Substitutions in a nanobody against a bacterial YlxP-like protein

Target, YlxP-like protein: MIVGIANIKLKFFTPHSLKEKRQIVKSLISKIMQHNVSVAEVGENDKWQLCELGIAAVGSDKKIVDSTFNSILKQIEQDGRAEIIDINIEIL

Starting nanobody, numbered sequentially along the chain: QVQLQESGGGLVQPGGSLRLSCAASGSISNAYLMGWYRQDPGKGRELVALIFEEGPTIYAGSVKGRFTISRDNAKNTVYLEMSSLKPEDTAVYYCNANPGIPSKGVGRFWGQGTQVTVSS

All structures and outcomes here were computed, not measured, and real binding may differ.

Round 1. L50H+Y59E+N98K+R108K was predicted to bind far more weakly than the starting design, the first reference. In CDR2, H50 kept little of the leucine's contact with target I87, and Y59E replaced a backbone hydrogen bond to target E77 with a nearby like charge. In CDR3, K98 shifted from target I89 toward I87, while K108 lost the arginine's salt bridge to target D86. No single cause could be isolated.

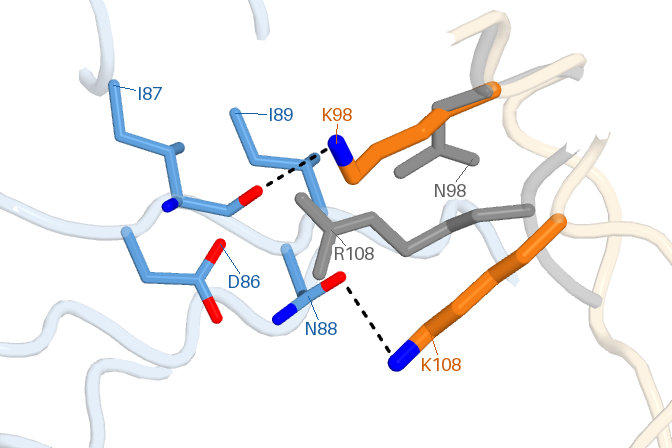
N98K and R108K near target D86, I87, N88 and I89, with old side chains gray, new ones orange and target residues blue. Only one of the repeated predictions is pictured each time, with dashes for its possible hydrogen bonds; only those that persist from model to model count as bonds in the text.

Round 2. P56T+T57N+G100E+R108L was strongly disfavored by the calculation. The variant could not be placed reliably, so its contacts were unknown. In the reference, CDR2 residues P56 and T57 had met the target helix at N70 and K74, while G100 and R108 in CDR3 had hydrogen-bonded to the backbone of target I91 and I87.

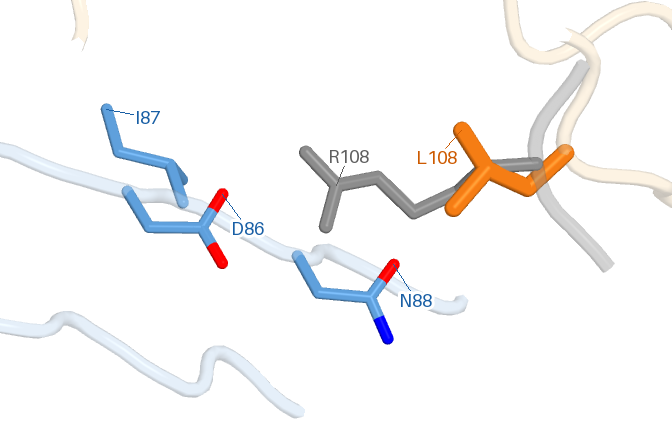
R108L beside target D86, I87 and N88, with the variant laid onto the earlier design's pose.

Round 3. With Y32M+F52L+I58D+G100M, predicted affinity fell sharply. Again no trustworthy binding mode emerged. Y32 in CDR1 and F52 and I58 in CDR2 had together covered target I89, I91 and L73. Removing the aromatic rings and putting a charge beside L73 plausibly spoiled that hydrophobic fit.

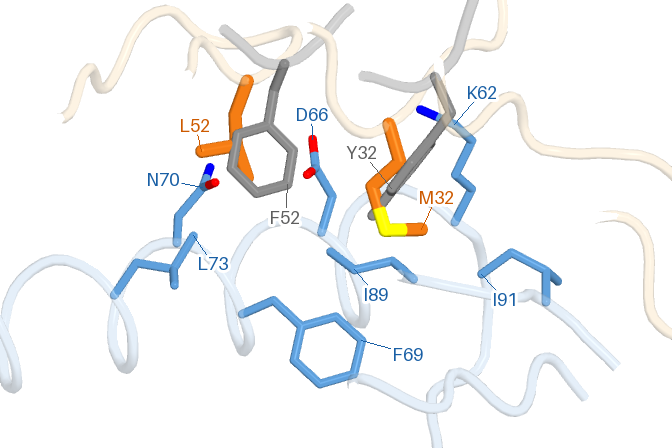
Y32M and F52L among target K62, D66, F69, N70, L73, I89 and I91.

Round 4. N98S was predicted to weaken binding. The asparagine had hydrogen-bonded to target N88 and the backbone of I89, whereas serine only grazed N88. It was probably too short to reach these partners on the target strand.

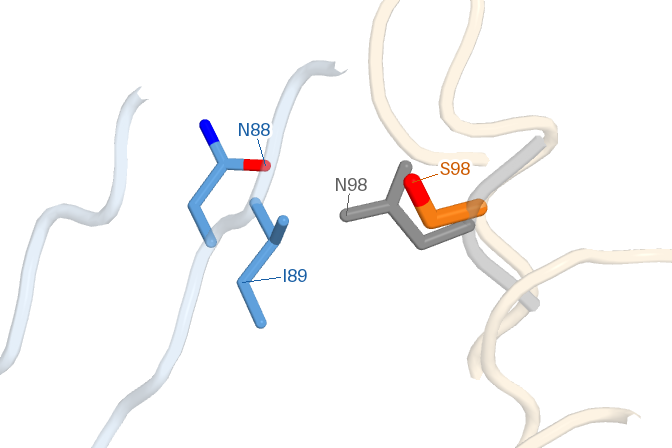
N98S next to target N88 and I89.

Round 5. Predicted affinity dropped steeply with I58L+N98F. L58 moved from target L73 and K74 toward E77 and I84. F98 rested against target N88 and I89, but its ring could not replace the amide's hydrogen bonds, and the binder's L33 also lost touch with I89. Either substitution could have been responsible.

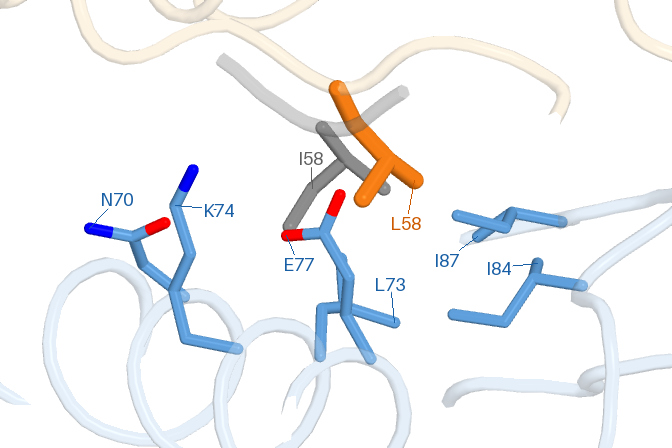
I58L among target N70, L73, K74, E77, I84 and I87.

Round 6. Y32K was predicted to bind much more weakly. The tyrosine had hydrogen-bonded to target D66 and lain against K62, I89 and I91. Lysine formed a salt bridge with D66 but gave up the rest. In this background, an ion pair apparently could not make up for the ring's broad coverage.

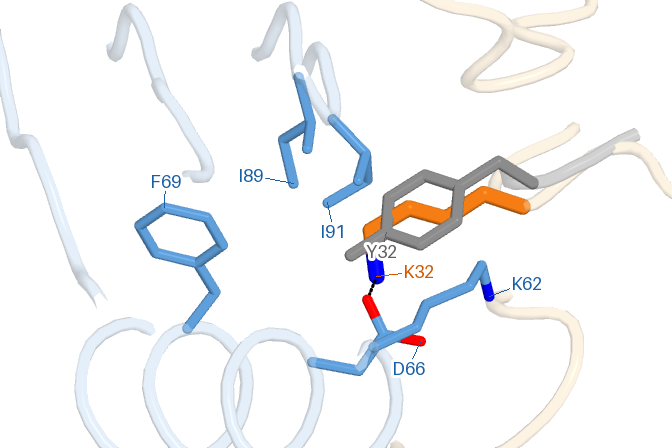
Y32K near target K62, D66, F69, I89 and I91.

Round 7. N98Q was favored by the calculation and became the reference. Longer by one methylene, glutamine traded the hydrogen bond to target N88 for one to the backbone of I87, while keeping the one to I89. Framework residue Y37 also gained a hydrogen bond to the target's I87 backbone. An amide can both donate and accept, and this one seemed to have the right reach for the strand's exposed backbone.

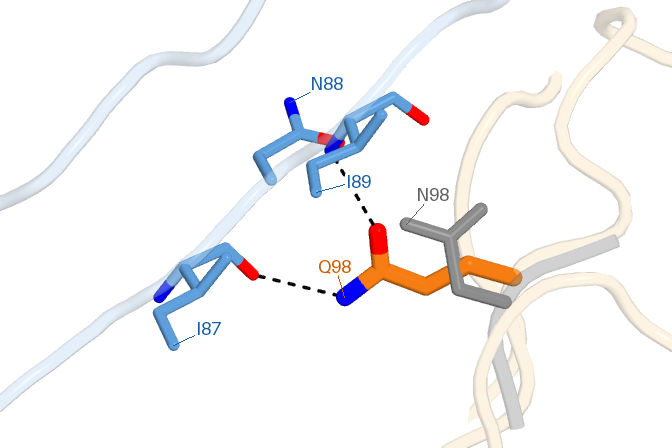
N98Q alongside target I87, N88 and I89.

Round 8. I58F left predicted affinity about the same, and the reference stayed. The ring kept the isoleucine's contacts with target L73 and K74 and extended to E77 and I84. However, framework E46 lost its salt bridge to target K11 and approached the like-charged E83, and Y37 lost its new hydrogen bond. The gains and losses may have cancelled.

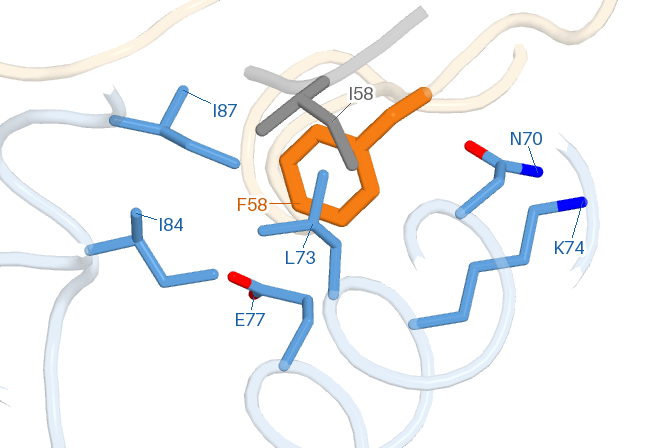
I58F among target N70, L73, K74, E77, I84 and I87.

Round 9. The calculation heavily disfavored L33D. It gave no dependable pose, so the explanation rested on the reference, where this CDR1 leucine sat against target I89. A carboxylate there would likely lose hydrophobic contact and pay for shedding its water.

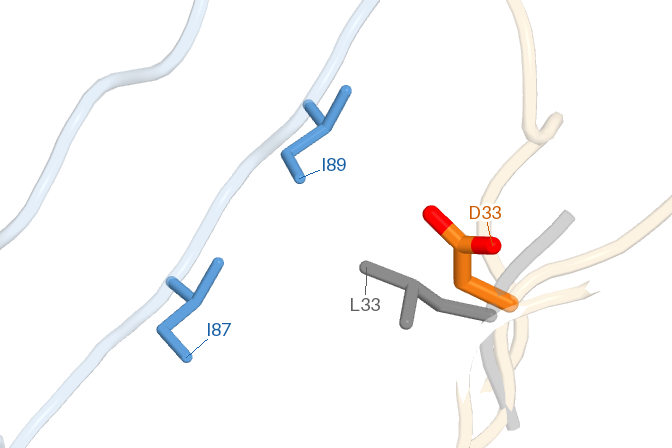
L33D near target I87 and I89, with the variant laid onto the earlier design's pose.

Round 10. E54Y made no real difference to predicted binding and was not kept. The CDR2 glutamate had only brushed target K62 and D66, while tyrosine leaned on D66 and hydrogen-bonded to its backbone. Meanwhile the binder's L47 lost contact with target I84, and Y59 lost its hydrogen bond to target E77, perhaps offsetting the gain.

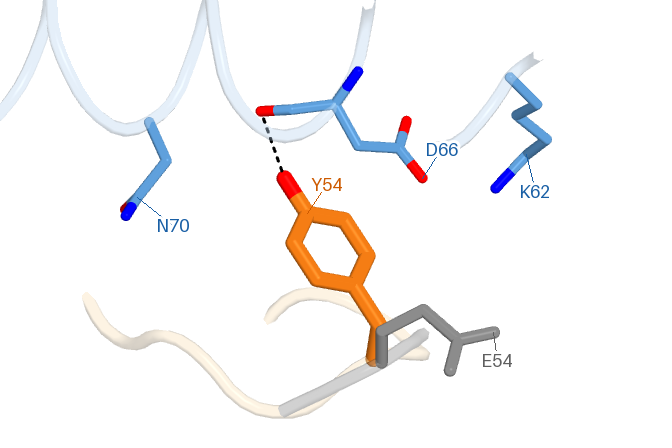
E54Y near target K62, D66 and N70.

Round 11. P56D+I58F was predicted to bind more tightly, making it the new reference. F58 again spanned target L73, K74, E77 and I84, and the backbone pairing of framework L47 moved from target I85 to I84. Since I58F alone had been neutral, the gain pointed to P56D or the combination. The contacts did not explain it, as D56 only skimmed target S67 and N70, where proline had sat against N70.

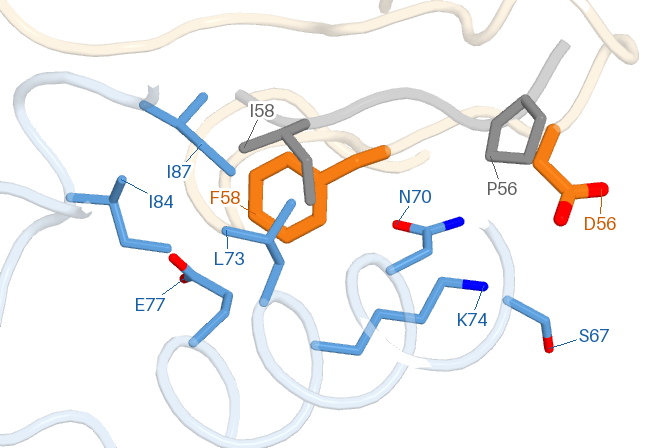
I58F and P56D near target S67, N70, L73, K74, E77, I84 and I87.

Round 12. F52I+E54Q+F58Y+G100D caused a large fall in predicted affinity. I52 kept the phenylalanine's contact with target N70 but lost D66 and I89. Y58 hydrogen-bonded to the backbone of target I84 and let go of L73 and K74. D100 exchanged the glycine's backbone bond to target I91 for a salt bridge with K62, and position 54 remained unengaged. As a group, the new polar contacts seemed a poor trade for those lost.

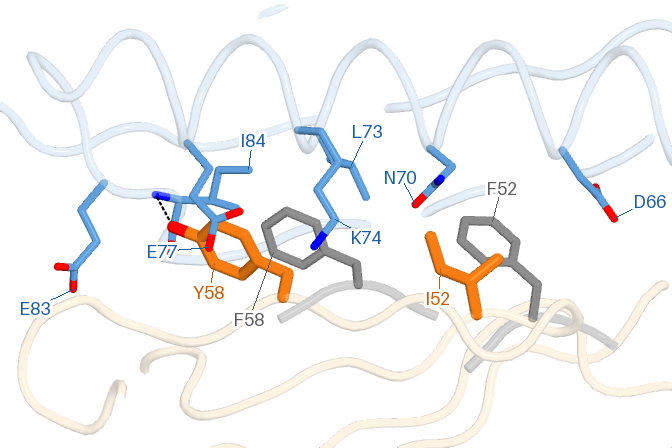
F58Y and F52I near target D66, N70, L73, K74, E77, E83 and I84.

Round 13. D56S+Q98Y was predicted to weaken binding greatly. S56, like the aspartate, hardly met the target. Y98 hydrogen-bonded to target N88 and the backbone of I87 but lost the glutamine's bond to I89, and the binder's G100 came away from target I91. The bulky ring may have unsettled CDR3, though D56S could also have contributed.

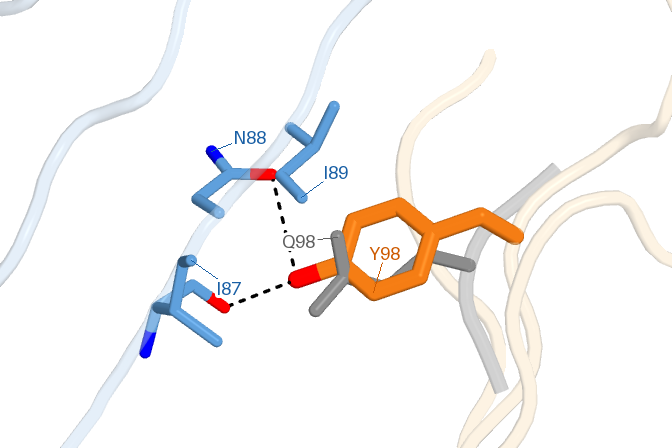
Q98Y beside target I87, N88 and I89.

Round 14. Predicted affinity was essentially unchanged by P102E+R108S, so the reference stood. E102 lost the proline's contact with target E90. S108 gave up the salt bridge to target D86 and scarcely reached N88. These CDR3 contacts thus looked dispensable here, which also cautioned against blaming position 108 for rounds 1 and 2.

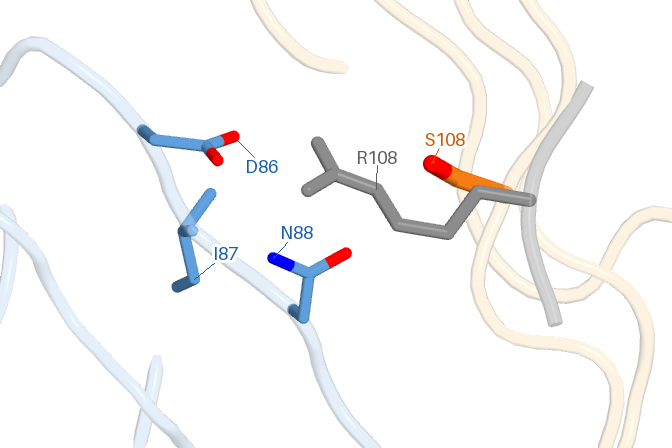
R108S near target D86, I87 and N88.

Round 15. Y32R+Q98T+G100I+P102I was disfavored by the calculation. R32 formed a salt bridge with target D66, hydrogen-bonded to the backbone of I89 and kept contact with I91. The short T98 lost the glutamine's bonds to target I87 and I89, I100 lost the backbone bond to I91, and I102 left E90. A looser hold on the strand was a plausible cause, though the substitutions could not be separated.

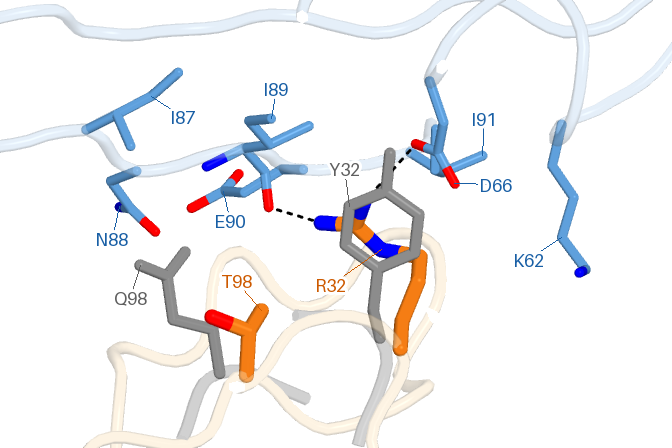
Y32R and Q98T among target K62, D66, I87, N88, I89, E90 and I91.

Round 16. Predicted affinity rose with I28T+E54Y+K104H+G107E, which became the reference. Y54 lay against target K62 and K63, where the glutamate had made no lasting contact. In CDR3, the previously unengaged position 104 and its neighbor G105 gained backbone hydrogen bonds to target E90. Positions 28 and 107 had no stable target contact before or after. E54Y alone had been neutral on an earlier reference, so the credit belonged to the set.

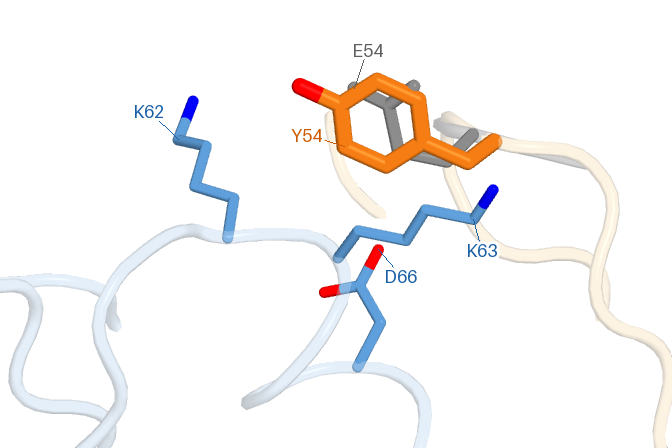
E54Y next to target K62, K63 and D66.

Round 17. Y32D+S103Y was predicted to bind about as well as the reference and was not adopted. D32 lost the tyrosine's contacts with target D66, I89 and I91. Y103 gave up the serine's hydrogen bond to target E90 and only grazed I91, while the binder's G100, H104 and G105 also lost their backbone bonds. Y37 and L47 regained hydrogen bonds to target I87 and I85, but the contacts did not really explain why so much loss was tolerated.

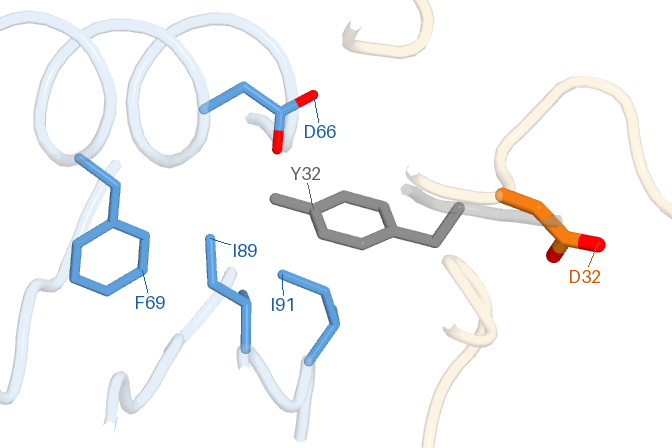
Y32D near target D66, F69, I89 and I91.

The best design was the one from round 16, carrying I28T+E54Y+P56D+I58F+N98Q+K104H+G107E. It had a confidently modelled interface and was predicted to bind far more tightly than the start.

Final nanobody: QVQLQESGGGLVQPGGSLRLSCAASGSTSNAYLMGWYRQDPGKGRELVALIFEYGDTFYAGSVKGRFTISRDNAKNTVYLEMSSLKPEDTAVYYCNAQPGIPSHGVERFWGQGTQVTVSS

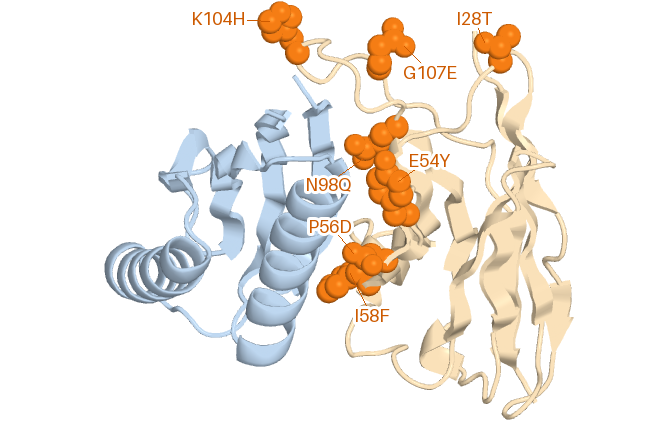
The whole final complex, with the target pale blue, the binder pale orange and side chains that differ from the start as orange spheres.

Overall, the predictions favored a binder that hydrogen-bonded along the target strand from I87 to I91 and covered the hydrophobic surface between that strand and the helix. The clearest preference was for glutamine at binder position 98, reaching the backbone of target I87 and I89. Serine alone was disfavored there, as were combinations containing threonine, lysine or an aromatic residue. Position 33 needed to stay nonpolar against target I89, with aspartate the substitution to avoid. F52 and G100 looked worth keeping, although they were only ever replaced in combinations.

Along the target helix, the favored design placed aromatic rings at binder positions 54 and 58, against target K62 and K63 and against L73 and K74, respectively. Neither helped alone: F58 came in with D56, and Y54 with a set that added CDR3 hydrogen bonds to target E90. At position 32, tyrosine was much preferred to lysine early on, yet aspartate was tolerated later alongside S103Y, so its importance seemed to depend on context. Salt bridges were a poor guide: the one to target D86 appeared expendable, and variants that traded existing contacts for an ion pair with target D66 or K62 were all disfavored by the calculation.